Review of a minibinder against a Rhizobium DUF1488 domain-containing protein

A lone aspartate, outnumbered by arginines, distinguished the binding site on the target, a DUF1488 domain-containing protein from Rhizobium. The site also offered histidines and several hydrophobic side chains. The starting design, a 67-residue minibinder, met it mainly through helix 3, with further contacts from helix 1 and a loop.

Target sequence: MEELHLTWREDIDALQFAAGNGGHCFVHRLALRTLLGFRPSPDECLAFARLNAAALLSAARQRIEAGEAPAKRNFHLDSRQIRRSLS

Starting binder sequence: MYRAIEQRISELFSLASRSDDIEELKRAIEELERIERETEYQALRWWAEDVRAIAEYKLREAEAAAQ

Modelled complex:
């Protein structure tokens, strides 16, 4: 199991984790709502991320490798990027 | 119609992700709001709302950097 340190950011309603580009990756509750088909609570978002940590890290890495997440910058995943990594 | 809206949301996500320009981000947000109001497809409305939340975060960041 890949190690993933998750923080819930109430001010932006999102998960936050370190992304390997020197910045943070955000996954908004709304992205998970789109993916899941229902609006998850913050605890449900954290549970999803713990269960699917490998997929989240893979999606983030793919963005970094594609040059879409500049060094030391924060960036966001949307539901489509996460869904792609879950399959 | 569905695919055209889908493609436009994808383009707006890419724009919001790379842009630090306040006016560009505001225009993207306005377009996403229009898509949310006008599309009959719930999946696209929810995705557009998701992308708008990202663009709004980026706008707040850009505005703070301009202070």
């Amino acid at each position: 199991m890949e190690e993933l340190h998750l923080t819930w950011r109430e001010d932006i309603d999102a998960l936050q984790f370190a992304a390997g580009n020197g910045g943070h990756c955000f996954v908004h509750r709304l992205a998970l709502r789109t993916l899941l088909g229902f609006r998850p609570s913050p605890d449900e978002c954290l549970a999803f991320a713990r269960l699917n940590a490998a997929a989240l890290l893979s999606a983030a890495r793919q963005r970094i490798e594609a040059g879409e997440a500049p060094a030391k910058r924060n960036f966001h995943l949307d539901s489509r990027q996460i869904r792609r990594s879950l399959s | 119609m569905y695919r055209a809206i889908e493609q436009r949301i994808s383009e707006l996500f890419s724009l919001a992700s790379r842009s630090d320009d306040i006016e560009e981000l505001k225009r993207a947000i306005e377009e996403l709001e229009r898509i949310e109001r006008e599309t009959e497809y719930q999946a696209l409305r929810w995705w557009a709302e998701d992308v708008r939340a990202i663009a709004e975060y980026k706008l707040r960041e850009a505005e703070a950097a301009a202070q």

All structures and effects on binding here were computed predictions, not measurements. Each mutant was built on the incumbent, meaning the best design up to that point, and every mutation was in the binder.

1. The interaction made by the W46->E mutant was predicted to be far weaker than that of the starting design. On binder helix 3, W46 had lain against target R33 and G37 and made a backbone hydrogen bond to target T34. The mutant could not be placed reliably on the target, so its contacts were unknown. A glutamate might attract the arginine, but it probably could not replace the broad indole surface. The starting design remained the incumbent.

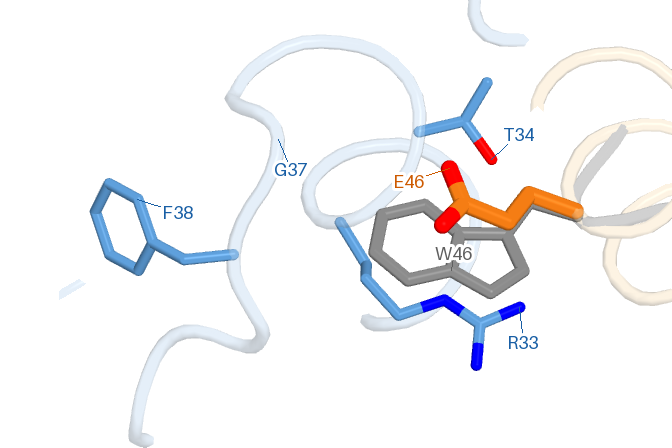
W46->E laid onto the earlier design's pose, with the old side chain in gray, the new one in orange and target R33, T34, G37 and F38 in blue. Dashes in these pictures mark polar contacts in a single prediction; the text counts only contacts that most of the models share.

2. On a quick pass, Y57->F with K58->A seemed to hurt predicted binding badly. On helix 3, Y57 had rested on target I12, F26 and H76, while K58 had sat near the like charge of target R73. The pair removed a hydroxyl and a positive charge, and no dependable binding mode emerged. The old contacts did not explain so large a loss, and neither mutation could be singled out. Both were dropped.

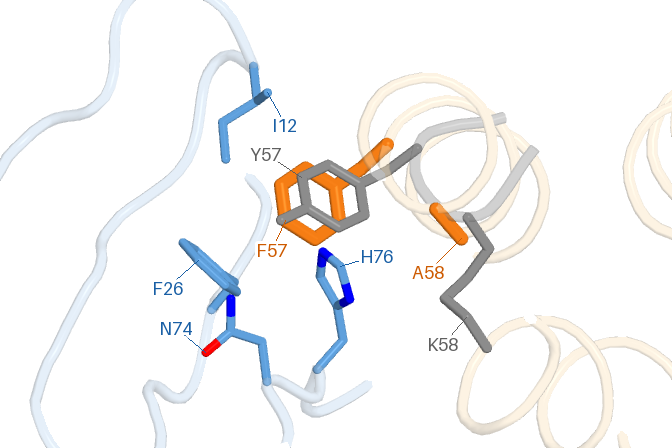
Y57->F and K58->A, with target I12, F26, N74 and H76.

3. The binder bearing D50->E far outperformed the incumbent in predicted binding. On helix 3, D50 had touched target L30 and A31 and hydrogen-bonded to the backbone of target S79. Glutamate kept all of this, packed against S79 and added hydrogen bonds to target T34 and S79. Binder I54 also gained contact with target H28. The extra methylene probably let the carboxylate reach hydroxyls that aspartate could not. This mutant became the incumbent.

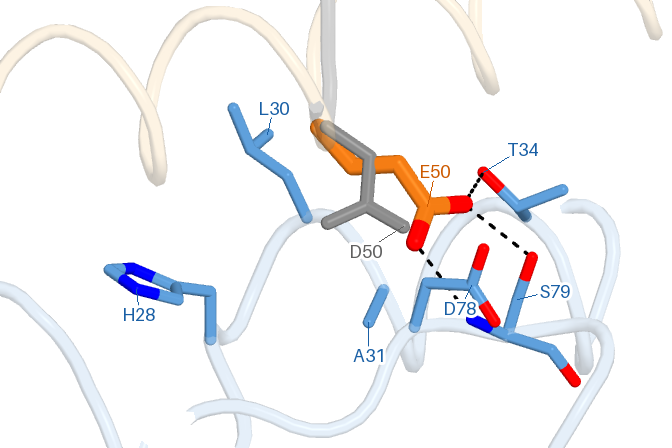
D50->E, with target H28, L30, A31, T34, D78 and S79.

4. Incorporating E6->L and E49->D was predicted to leave affinity about the same. On helix 1, leucine gave up the packing and salt bridge that E6 had made with target R80. On helix 3, the shorter D49 still touched target L30 and paired with target R33. Binder I54 lost its contact with target H28. The bridge to R80 appeared dispensable, at least in this combination, and neither mutation was kept.

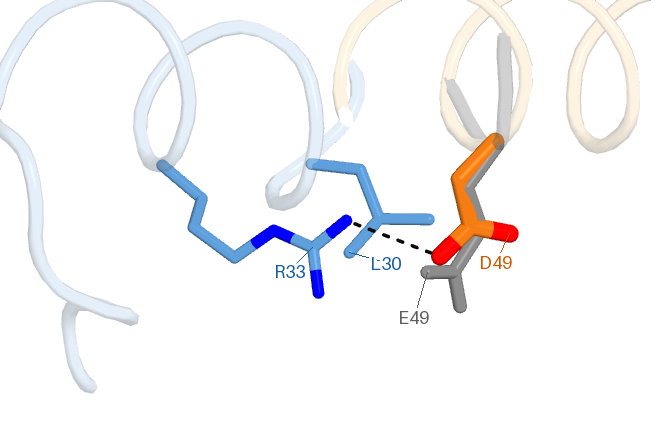
E49->D, with target L30 and R33.

5. My read on W46->E, this time alongside binder E50, was a probable loss in predicted affinity. Tryptophan had covered target R33 and G37. Glutamate touched R33 and made a backbone hydrogen bond with it, but formed no salt bridge and left G37 uncovered. Binder I54 also parted from target H28. Losses in both backgrounds suggested that this spot suited a large, flat side chain better than an acid. W46 stayed.

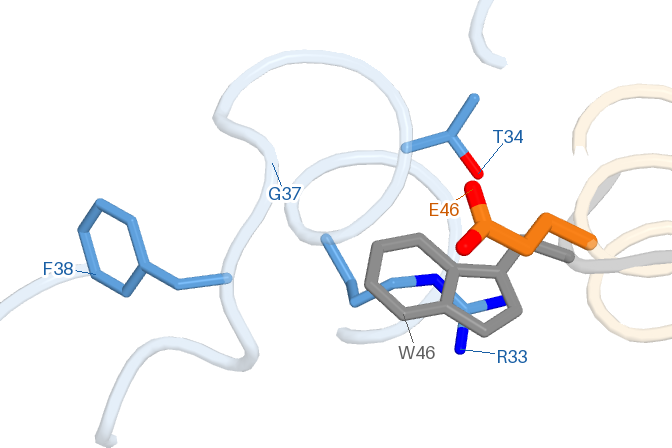
W46->E, with target R33, T34, G37 and F38.

6. After W47->Q and Y57->N, modelled binding of the target deteriorated sharply. On helix 3, W47 had hydrogen-bonded to target D78 and leaned on target R80, while Y57 had covered target I12, F26 and H76. The mutant had no trustworthy position on the target. Both amides could still form hydrogen bonds, so lost aromatic packing was a plausible cause, though the share of each mutation was unknown. The incumbent stood.

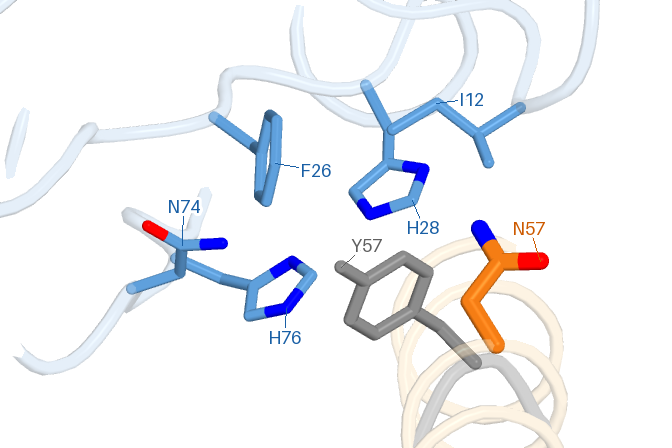
Y57->N laid onto the earlier design's pose, with target I12, F26, H28, N74 and H76.

7. The interaction made by the mutant with D20->E and A43->E gained predicted strength over the incumbent. In the binder loop, E20 preserved the salt bridge that D20 had made with target R73. On helix 3, A43 had made no lasting contact, whereas E43 paired with target R83. That new bridge to an arginine-rich surface was an attractive explanation, but neither mutation was tried alone. Both were carried forward.

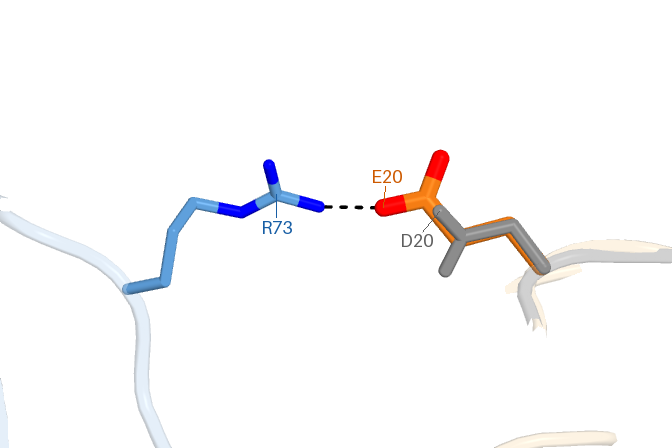
D20->E, with target R73.

8. At a glance, E43->D with E50->H seemed to damage computed binding severely. Binder E43 had bridged to target R83, and binder E50 had nestled against target L30 and A31 while hydrogen-bonding to T34 and S79. The new complex was too uncertain to yield contacts. The shorter acid may have fallen short of its arginine, or the imidazole may have fitted poorly where a carboxylate had accepted hydrogen bonds. Both glutamates were retained.

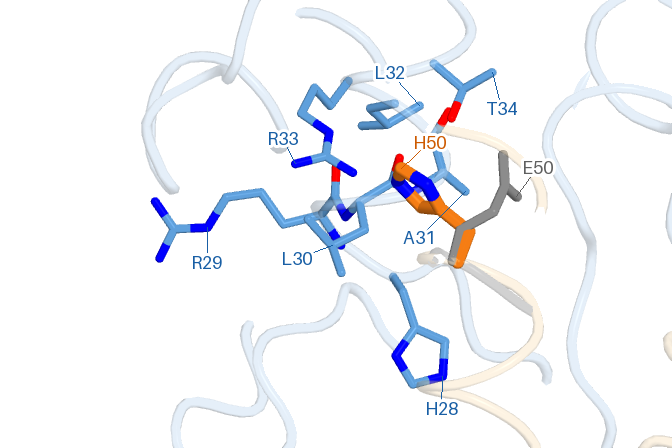
E50->H laid onto the earlier design's pose, with target residues H28 through T34.

9. The binder bearing I54->H and R60->I fell far below the incumbent in predicted binding. On helix 3, I54 had packed against target H28 and H76. Histidine kept the H76 contact and added a hydrogen bond to it, but lost H28. Binder R60 had only grazed target I12, and I60 made no stable contact. A polar ring may have suited position 54 less than a branched hydrocarbon, although an effect from position 60 could not be excluded. Neither mutation was adopted.

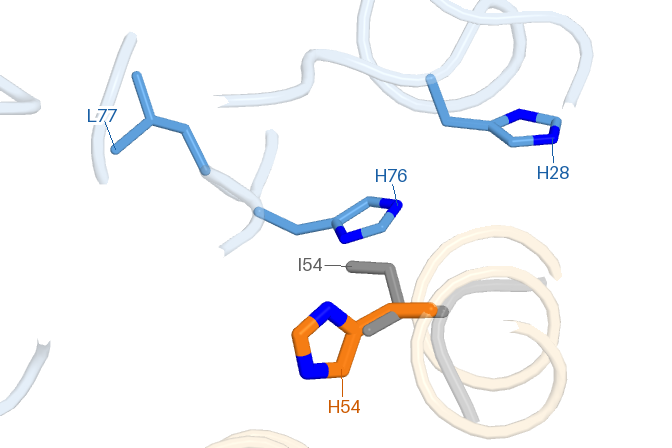
I54->H, with target H28, H76 and L77.

10. Incorporating I54->L was predicted to reduce affinity. Leucine still met target H76 but no longer touched target H28. Because it matched isoleucine in size and hydrophobicity, shape was the likely difference, a reading consistent with the histidine mutant too. The missing H28 contact was an incomplete explanation, since mutant 4 had lost it at no apparent cost. I54 stayed.

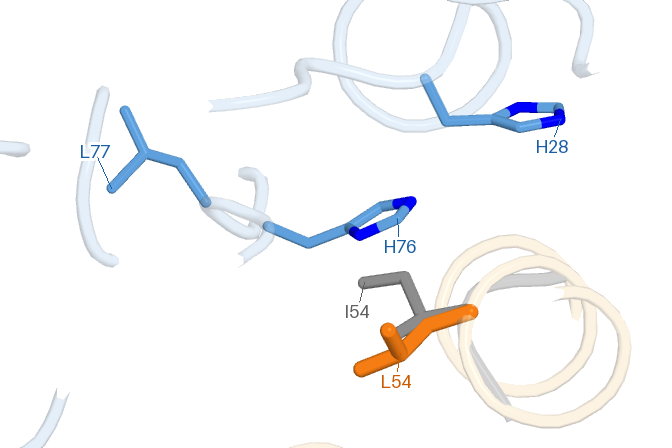
I54->L, with target H28, H76 and L77.

11. My read on A16->V was that it probably made no real difference to predicted affinity. Neither alanine nor valine at this helix 1 position held a contact with the target, so the added hydrophobic bulk presumably had nothing there to engage. The incumbent was unchanged.

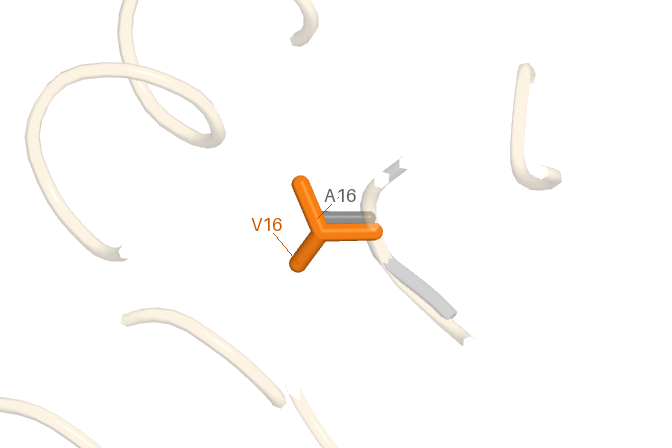
A16->V, with no target residue close enough to be drawn.

12. After F13->K, computed binding of the target deteriorated. On helix 1, F13 had packed against target R63, D78 and Q81. Lysine still touched D78, formed a salt bridge with it and hydrogen-bonded to Q81, but lost R63. Binder I54 also lost target H28. The new polar bonds apparently did not repay the loss of ring packing, perhaps because a charged amine is costly to strip of water, especially near arginines. F13 was retained.

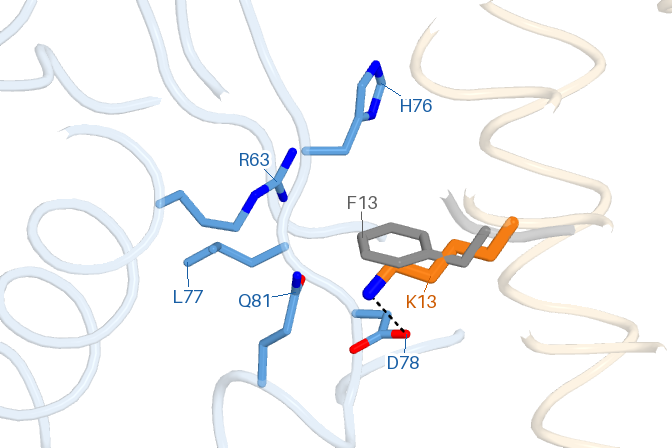
F13->K, with target R63, H76, L77, D78 and Q81.

13. The interaction made by the E49->D single mutant kept roughly the predicted strength of the incumbent. Aspartate maintained the salt bridge to target R33, while contact with target L30 lapsed, as did that between binder I54 and target H28. Together with mutant 4, this suggested that an acid of either length could serve here. E49 stayed.

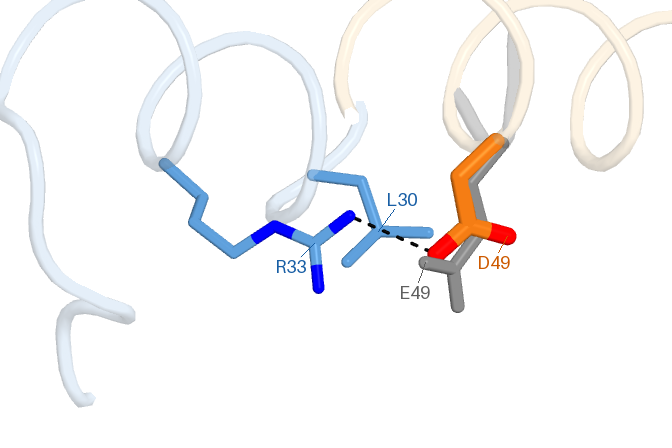
E49->D, with target L30 and R33.

14. On a quick pass, S14->T with W47->Y seemed to help predicted binding. Position 14, on helix 1, had no persistent target contact before or after. Like tryptophan, Y47 hydrogen-bonded to target D78 and lay on target R80, and it also packed against D78. Binder F13 gained target H76 and L77, and binder W46 gained target F38, although binder I54 lost target H28. The smaller ring may have let the helices settle closer, but threonine could have contributed indirectly. Both mutations entered the incumbent.

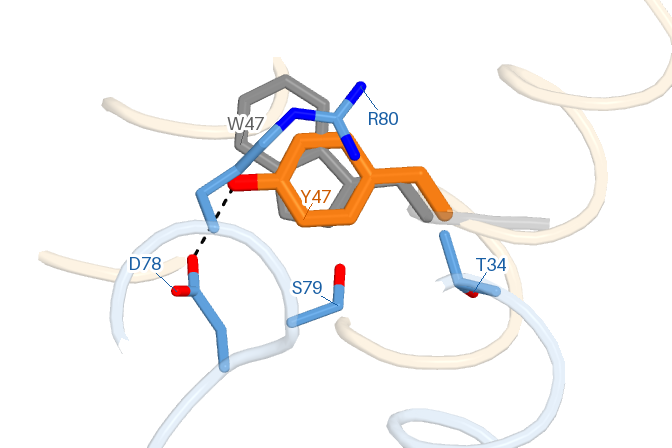
W47->Y, with target T34, D78, S79 and R80.

15. The binder bearing F13->L and E50->S greatly underperformed the incumbent in modelled binding. Binder F13 had spanned target R63, H76, L77, D78 and Q81. Binder E50 had packed on target L30, A31, D78 and S79 and hydrogen-bonded to T34 and S79, despite the like charge of D78. No convincing arrangement of the mutant complex was found. Leucine lacked the flat ring and serine probably lacked the reach, but their effects could not be separated. Both were discarded.

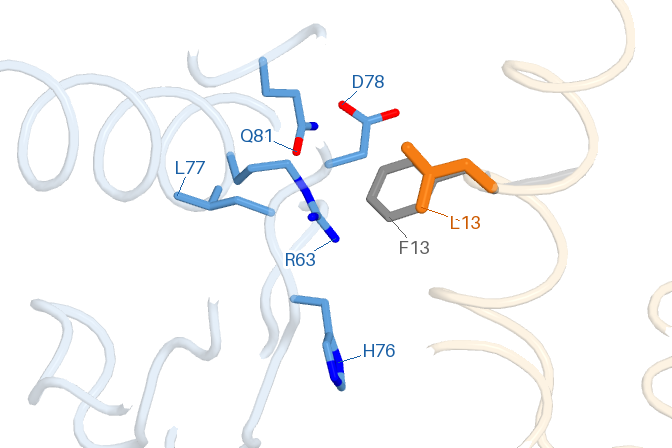
F13->L laid onto the earlier design's pose, with target R63, H76, L77, D78 and Q81.

16. Incorporating A53->H was not predicted to alter affinity appreciably. On helix 3, alanine had touched target H28. Histidine met target L30 instead, while binder I54 regained H28. The exchange of contacts appeared to be about even, and the mutation was not kept.

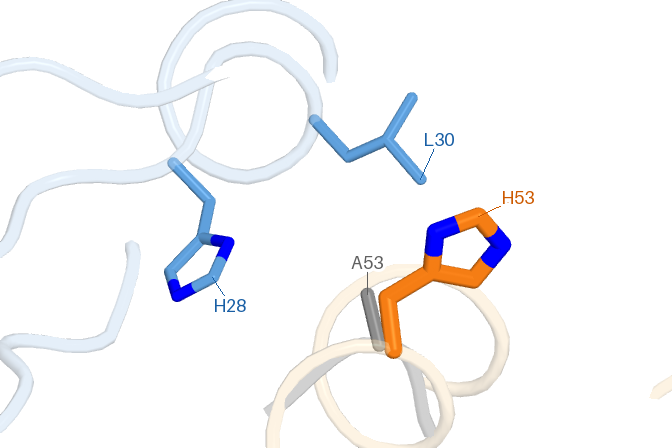
A53->H, with target H28 and L30.

The best design overall was mutant 14, which carried S14->T, D20->E, A43->E, W47->Y and D50->E. Its interface was modelled with confidence, and it was predicted to bind far better than the starting design.

Final binder sequence: MYRAIEQRISELFTLASRSEDIEELKRAIEELERIERETEYQELRWYAEEVRAIAEYKLREAEAAAQ

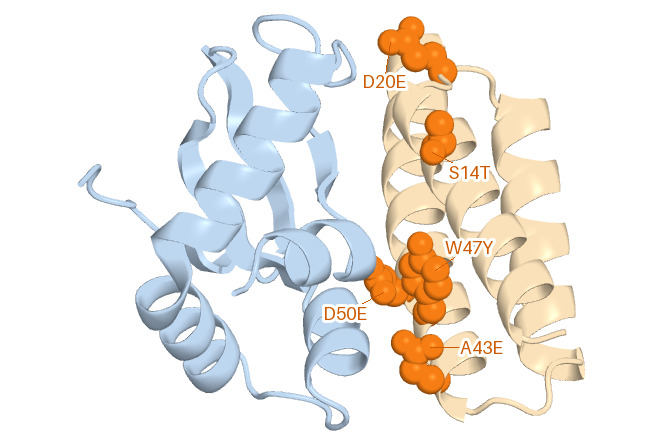
The whole final complex, with the target in pale blue, the binder in pale orange and the side chains that differ from the start as orange spheres.

For this target, the predictions most clearly favored glutamate at binder position 50, long enough to hydrogen-bond with target T34 and S79. They also favored well-shaped packing residues on the binder: W46 over target R33, G37 and F38, F13 across the patch around target D78, and I54 against target H76. Single mutations supported each of these choices. Evidence from paired mutations alone favored binder Y47 beside target D78 and R80, binder Y57 on target I12, F26 and H76, and binder E20 and E43 facing target R73, R80 and R83.

The predictions tolerated the substitutions tried at binder positions 6, 16, 49 and 53. They disfavored reshaping I54 even to leucine, and every pair that replaced E50 or Y57. They also disfavored trading binder F13 or W46 for the charged residues tried, even though the target offered an opposite charge next to each.